Interviewer: The target is N5-carboxyaminoimidazole ribonucleotide mutase.

Target sequence: MSEPVVAIIMGSDSDWPIMESAGKTLDEFGIPYSVQVISAHRMPLEMVEFAQSASATGLKVIIAGAGGSAHLPGMVASLTTLPVIGVPVALKSFDGMDSLMSIVQMPAGVPVATVGVDNAKNAALLAARILGIYDGAISSKVKSAMEKQREDAKAKGENLKARRNQKTGF

Starting binder sequence: STPEEVAKIVDEKIEEAKKILRYAIDNGVKGKRALELYDKAMDIEDEVKDLQEENGPPFSKTFESLIAYMNAAFVKLIDQMN

Modelled complex:
Amino acid sequence: MSEPVVAIIMGSDSDWPIMESAGKTLDEFGIPYSVQVISAHRMPLEMVEFAQSASATGLKVIIAGAGGSAHLPGMVASLTTLPVIGVPVALKSFDGMDSLMSIVQMPAGVPVATVGVDNAKNAALLAARILGIYDGAISSKVKSAMEKQREDAKAKGENLKARRNQKTGF
Amino acid sequence: STPEEVAKIVDEKIEEAKKILRYAIDNGVKGKRALELYDKAMDIEDEVKDLQEENGPPFSKTFESLIAYMNAAFVKLIDQMN
């Protein structure tokens, strides 16, 4: 089994339906990753141990999702030298603004790279770009995915043109 | 509850959370106890959130400022834990 180079962590297993798309995206790039629930409230020693040991275990990027008062990504970012990508997860209220503010408003010196609310896919895409700096195979897959996205958008535009032309044909 | 009554309760809870964190920082509390005090402050933060949800929107400057305070306090406590 390949040792993980990306960790996907989350504050609760209830975040997985959102965070799952990061895993699917990493699978598409062949990037080995781990998945772990780390509750800052109930597992504070485990959180500290994870964050402080992450670099030594071969991890290169941490994707951290949390909802509500979502301090997990910032806490981990305070304790590791690795890049942390924060995914604000929307709960039943505030539309994820509480999550977003909890993650993005770290003091100067403690960065978290924060994506849009519920956008775990973009967290994985950013992780792939970071890894691609020094891994040509990953970089090539990123380029191919961007080209496919452009090709798919072009095809949808041509399909729309065809439907509009058919309106005038009766 | 009126908006003024809720605001007063929210302010009191914010000050309670800040007092807990200030105590931990000022007294150099370390290790597991520092994390337990931070957890208590997070419980109070959740109570503030619940009060705002129950008594009407929206996301407020008061809650935003508490969130920022919690983040800054954790960074200071980490310096003490290591």
């Amino acid at each position: 089994m390949s040792e993980p180079v990306v960790a996907i962590i989350m504050g609760s297993d209830s975040d997985w339906p959102i965070m799952e798309s990061a895993g699917k995206t990493l699978d598409e790039f062949g990037i080995p990753y781990s998945v772990q629930v780390i509750s800052a409230h109930r597992m504070p020693l485990e959180m500290v141990e994870f964050a402080q040991s992450a670099s030594a275990t071969g991890l290169k990027v941490i994707i951290a999702g949390a909802g509500g008062s979502a301090h997990l990504p910032g806490m981990v970012a305070s304790l590791t030298t690795l890049p942390v990508i924060g995914v604000p997860v929307a709960l039943k209220s505030f539309d994820g603004m509480d999550s977003l503010m909890s993650i993005v408003q770290m003091p100067a010196g403690v960065p978290v790279a924060t994506v849009g609310v519920d956008n775990a896919k973009n967290a994985a895409l950013l992780a792939a770009r970071i890894l691609g700096i020094y891994d040509g195979a990953i970089s090539s897959k990123v380029k191919s995915a961007m080209e496919k996205q452009r090709e798919d958008a072009k095809a949808k535009g041509e399909n729309l043109k065809a439907r509009r032309n058919q309106k005038t044909g009766f | 509850s009126t908006p003024e009554e809720v605001a007063k309760i929210v302010d009191e809870k914010i000050e309670e959370a800040k007092k807990i964190l200030r105590y931990a920082i000022d007294n150099g509390v370390k290790g597991k106890r520092a994390l337990e005090l931070y957890d208590k402050a997070m419980d109070i933060e959740d109570e503030v959130k619940d009060l705002q949800e129950e008594n009407g929107p929206p996301f407020s400057k008061t809650f935003e400022s508490l969130i920022a305070y919690m983040n800054a306090a954790f960074v200071k406590l980490i310096d003490q834990m290591n």

Designer: All structures and binding outcomes here are computed predictions, not measurements.

Interviewer: The first trial is N82→S, at the binder's tail, where asparagine hydrogen-bonds to target Q52. How would you characterise the impact on the bound state?

Designer: It is predicted to be essentially unaltered. Serine makes no lasting contact, so that bond seems dispensable. The starting design remains the current lead.

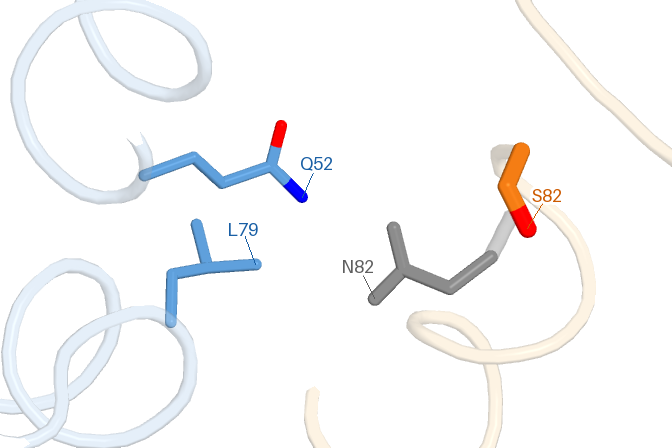
Binder N82→S beside target Q52 and L79, with the old side chain gray, the new one orange and target residues blue. Dashes in these pictures mark polar contacts in a single prediction; the text follows the consensus of the predictions, so the two can differ.

Interviewer: Next come M42→L, E45→T, E64→I and N71→W. Binder M42 touches target A40, H41, H71 and M75, while the other three supply hydrogen bonds to target H71, S102 and Q105. Binding up, down or flat?

Designer: Far down in the prediction, with no reliable placement of the binder. Losing those polar side chains may contribute, but no single mutation can be blamed. None is kept.

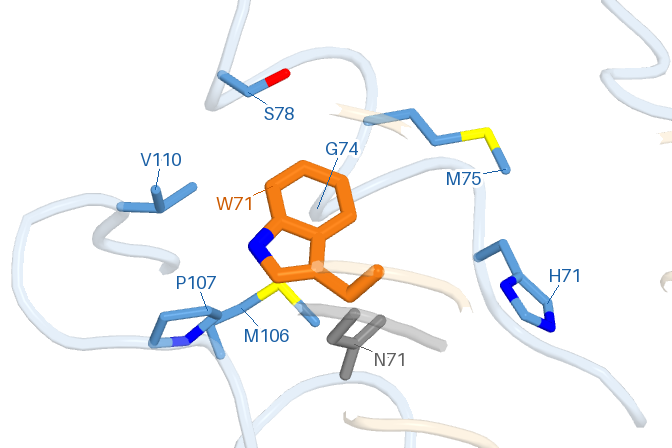
Binder N71→W near target H71, M106 and P107.

Interviewer: Binder loop residue F59 rests against target F94, M97, D98 and M101. Is F59→V likely to gain or lose affinity?

Designer: Likely neither; predicted affinity holds. Valine still meets target F94 and D98, so a smaller hydrophobic group apparently suffices. F59 stays.

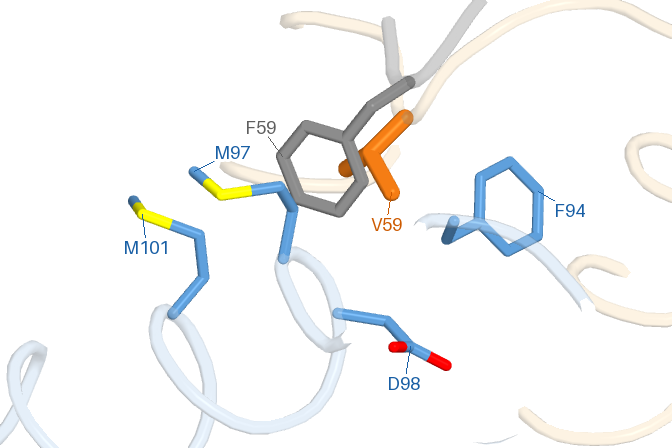
Binder F59→V with target F94, M97, D98 and M101.

Interviewer: Take Y38→L, M42→I, K49→A and N71→H together. Binder Y38 and M42 touch target M75, K49 grazes target S69, F94 and D98, and N71 bonds to target H71 and the backbone of S102 and Q105. Is binding compromised?

Designer: Yes, severely, according to the prediction, and the set is dropped. No dependable pose emerges. Both combinations so far alter binder M42 and N71, but neither isolates a cause.

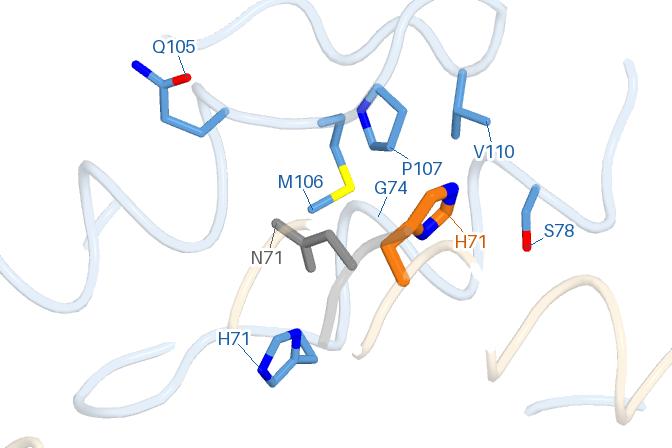
Binder N71→H near target H71, Q105 and M106.

Interviewer: M42→G alone removes the binder side chain lying against target A40, H41, H71 and M75. What happens to the bound state?

Designer: Its modelled stability is about the same. Glycine only brushes target H41, and binder L35 loses target L45 and V48. The contacts don't explain this tolerance. M42 stays.

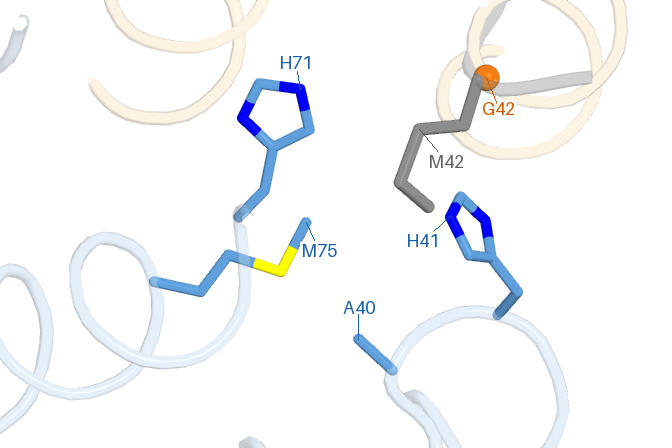
Binder M42→G with target A40, H41, H71 and M75.

Interviewer: V75, in the binder's third helix, sits against target P107 and V110. Up, down or flat after V75→W?

Designer: Predicted binding is down, so valine stays. Tryptophan meets target S78 and V110, while binder L35 loses target V48 and binder F59 loses target M97. The bulky ring probably shifts the wider interface.

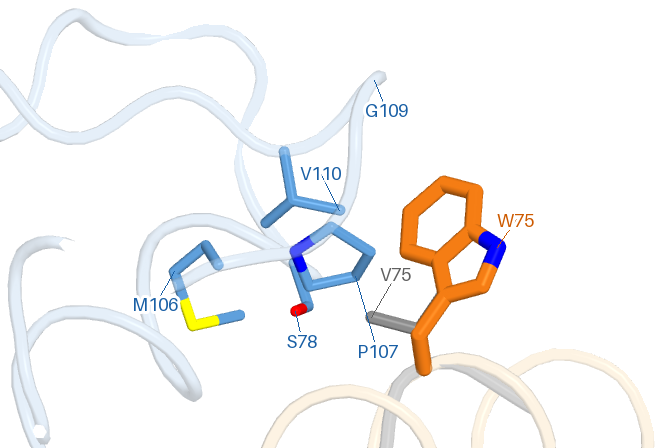
Binder V75→W near target S78, P107 and V110.

Interviewer: On the same helix, I67 touches target S102. Does I67→S gain or lose affinity?

Designer: It is predicted to gain, and becomes the current lead. Serine hydrogen-bonds to target S102, binder F63 reaches target D98, and binder A68 reaches target Q105. A small polar group may let the helix settle closer.

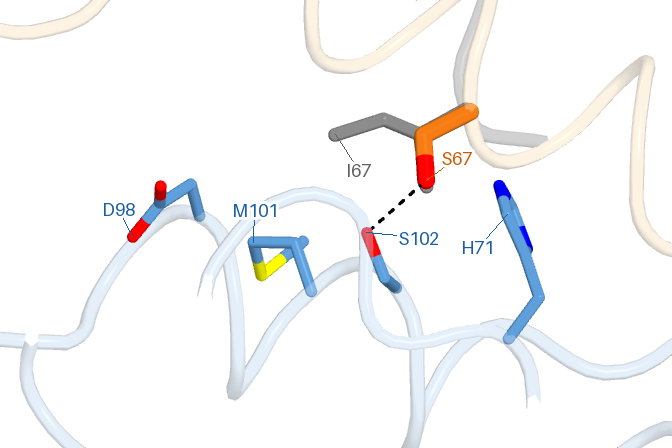
Binder I67→S with target D98, M101 and S102.

Interviewer: D39, in the binder's second helix, hydrogen-bonds to target H41. Tell me if D39→V compromises binding.

Designer: It doesn't; predicted binding strengthens, and V39 joins the current lead. Valine lies against target P44. Covering that nonpolar ring may be worth more than a bond that requires stripping water from a charged group.

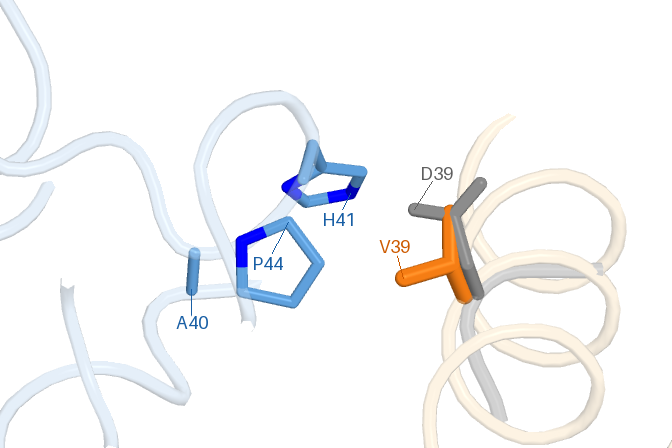
Binder D39→V with target A40, H41 and P44.

Interviewer: Binder Y38 leans on target M75. How does Y38→F affect the bound state?

Designer: It is practically unaltered in the model. Phenylalanine keeps that contact, suggesting that the ring does the work without the hydroxyl. Y38 stays.

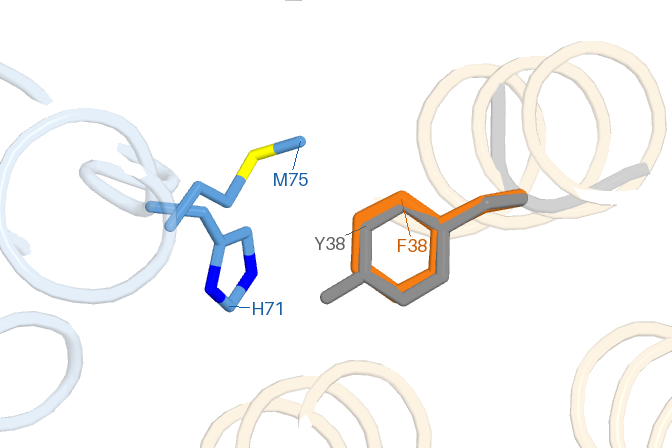
Binder Y38→F beside target H71 and M75.

Interviewer: Binder loop residue P57 has no persistent target contact. Up, down or flat after P57→L?

Designer: Computed binding is up, and L57 is carried forward. Leucine only skims target F94, so the contacts don't explain the gain. Replacing rigid proline might let the loop adjust.

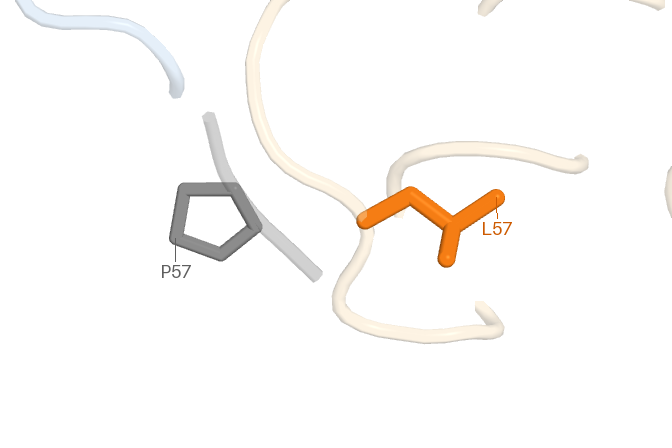
Binder P57→L, with no target residue close enough to draw.

Interviewer: Now V39→Q, M42→N, S67→N and A72→W. Binder V39 and M42 cover the patch around target H41, S67 bonds to target S102, and A72 grazes target P107. Is affinity gained or lost?

Designer: A large loss is predicted, so the current lead stands. Binder Q39 bonds to target H41's backbone, N67 keeps the bond to target S102, and W72 hardly engages. Binder N42 retains only target H41, and binder D46 loses its bond to target S69. Reduced nonpolar packing may matter, though the mutations can't be separated.

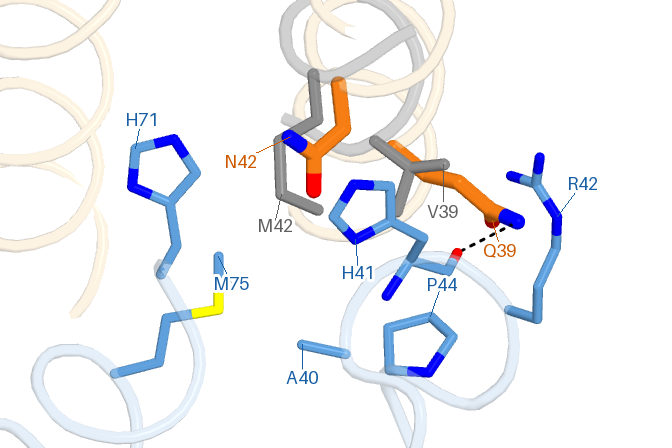
Binder M42→N and V39→Q near target H41, P44 and M75.

Interviewer: Binder E53 touches target S93 and F94, close to the like charge of target D98. Does E53→A compromise binding?

Designer: No, predicted binding is intact. Alanine still touches target F94, and relief from repulsion may offset the lost contact. E53 stays.

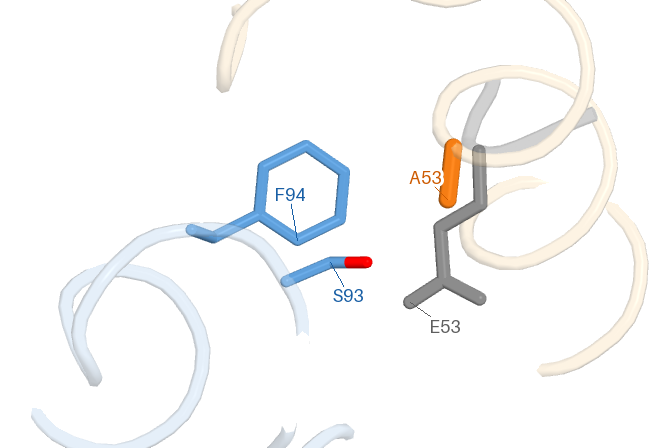
Binder E53→A beside target S93 and F94.

Interviewer: F63, in the binder's third helix, contacts target S69 and D98. What does F63→L do to the bound state?

Designer: Little changes in predicted stability, so it isn't adopted. Leucine just brushes target F94, and binder E53 loses that residue, but binder K49 gains hydrogen bonds to target S69 and the G68 backbone. These changes may cancel.

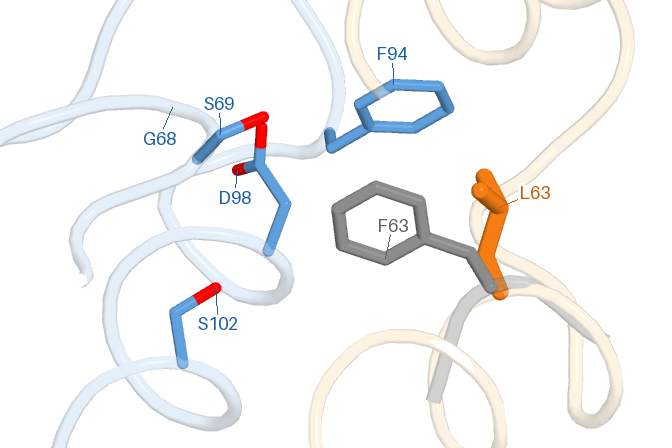
Binder F63→L with target G68, S69, F94 and D98.

Interviewer: F59→G removes the binder ring resting on target F94, M97, D98 and M101. Up, down or flat?

Designer: Modelled binding is down, and F59 stays. Glycine holds no stable contact. Since valine is tolerated earlier, this position seems to need some hydrophobic bulk, and glycine may also loosen the loop.

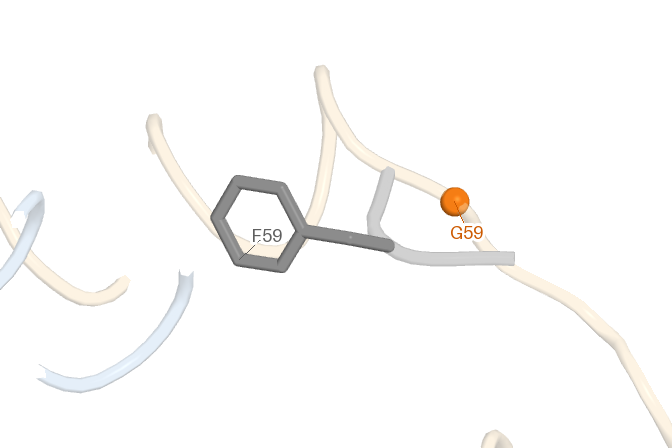
Binder F59→G, with the old binder laid onto the new pose and no target residue near enough to draw.

Interviewer: The binder's own Q52, in its second helix, grazes target F94. Would Q52→M gain or lose affinity?

Designer: Neither is expected. Methionine settles against target F94, but binder V39 loses target H41, perhaps an even trade. The current lead is unchanged.

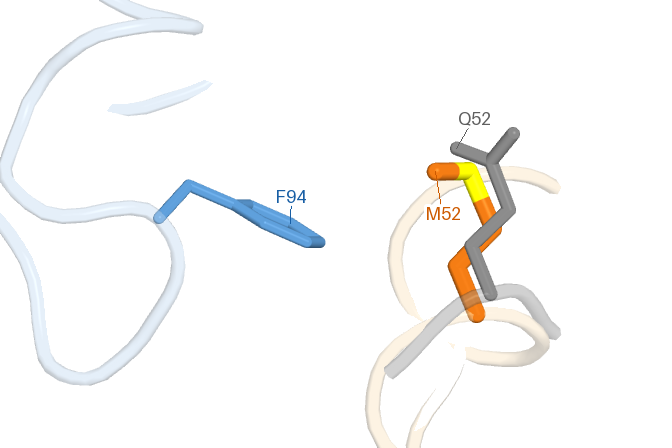
Binder Q52→M beside target F94.

Interviewer: F74, in the binder's third helix, lies against M75, S78 and L79 on a target helix. Tell me if F74→Q compromises binding.

Designer: Yes, predicted binding is far weaker, so F74 stays. Glutamine keeps target M75 and bonds to target S78 and the G74 backbone, but loses L79. Those bonds apparently can't replace an aromatic ring on this largely hydrophobic surface.

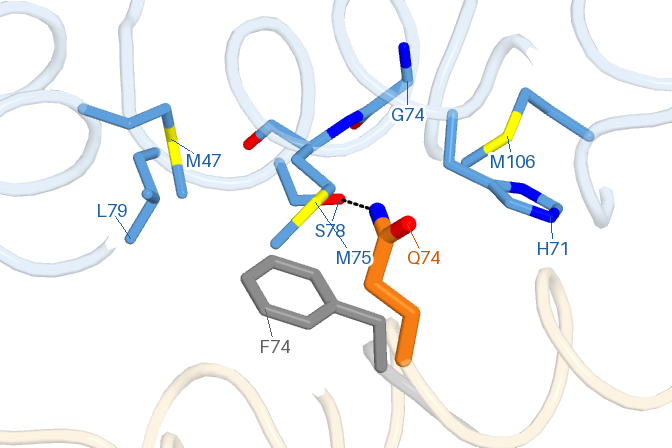
Binder F74→Q with target G74, M75, S78 and L79.

Interviewer: Consider V39→S, D43→E, F63→Y and A68→V. Binder V39 touches target H41 and P44, and F63 touches target S69 and D98. Binder D43 and A68 skim target H41 and Q105, respectively. How does the bound state respond?

Designer: It is predicted to be destabilised, and none is kept. Binder Y63 meets target D98 and M101, and V68 meets target Q105, but binder S39 scarcely engages and E43 has no lasting contact. Binder M42, K49 and M70 also lose contacts. Looser packing is a plausible cause, with no single culprit.

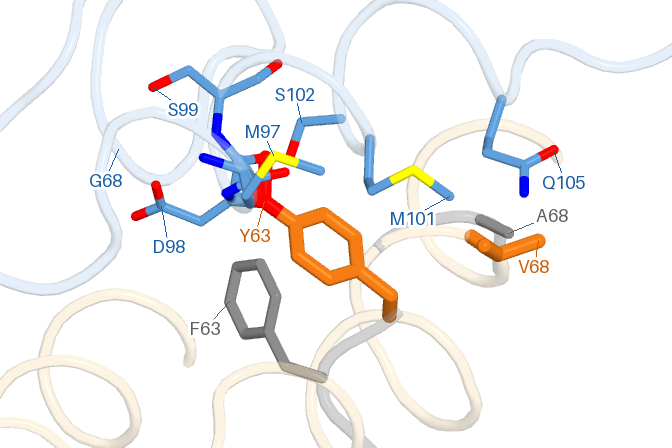
Binder F63→Y and A68→V near target D98, M101 and Q105.

Interviewer: Next are S1→M, F63→L, S67→I and I78→A. Binder S1 has no regular partner, F63 touches target S69 and D98, S67 bonds to target S102, and I78 touches target L79. Up, down or flat?

Designer: Predicted binding is up, and all four enter the current lead. Binder M1 stays free, L63 grazes target F94, I67 rests on target M101 and S102, and A78 keeps target L79. Binder K49 gains bonds to target G68 and S69, but it also does so with F63→L alone, without benefit. Since I67→S helps earlier, the preference there may depend on its neighbours. The credit belongs to the combination.

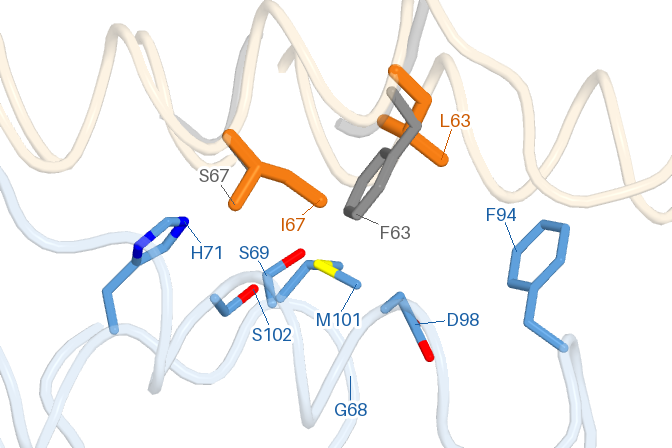
Binder S67→I and F63→L near target F94, M101 and S102.

Interviewer: Which design is best overall?

Designer: That one, predicted to bind far better than the start. It carries S1→M, D39→V, P57→L, F63→L and I78→A, with isoleucine back at position 67.

Its sequence: MTPEEVAKIVDEKIEEAKKILRYAIDNGVKGKRALELYVKAMDIEDEVKDLQEENGLPFSKTLESLIAYMNAAFVKLADQMN

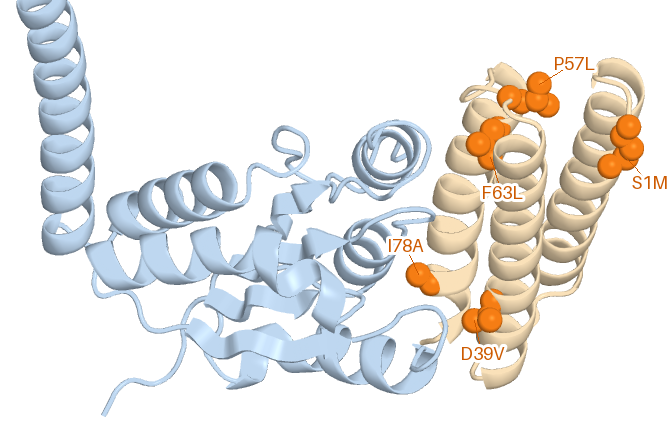
The whole final complex, with the target pale blue, the binder pale orange and side chains that differ from the start as orange spheres.

Interviewer: What does this target want from a binder?

Designer: The predictions favour well-fitted hydrophobic groups: binder F74 against target M75 and L79, compact V75 against target P107 and V110, V39 against target P44, and phenylalanine or valine at binder position 59 beside target F94. They also prefer leucine to proline at binder position 57.

Polar contacts complete the modelled interface. Binder E45 and N71 bond to target H71, binder E64 to target Q105, and binder D46 to target H41 and S69, while binder K49 forms a salt bridge with target D98. None is tested alone, but both sets that replace N71 fare far worse.

Binder positions 53, 63 and 82 look more forgiving, and 67 takes serine or isoleucine depending on context. The predictions argue against tryptophan at binder position 75, glycine at 59, and trading the ring at 74 for hydrogen bonds.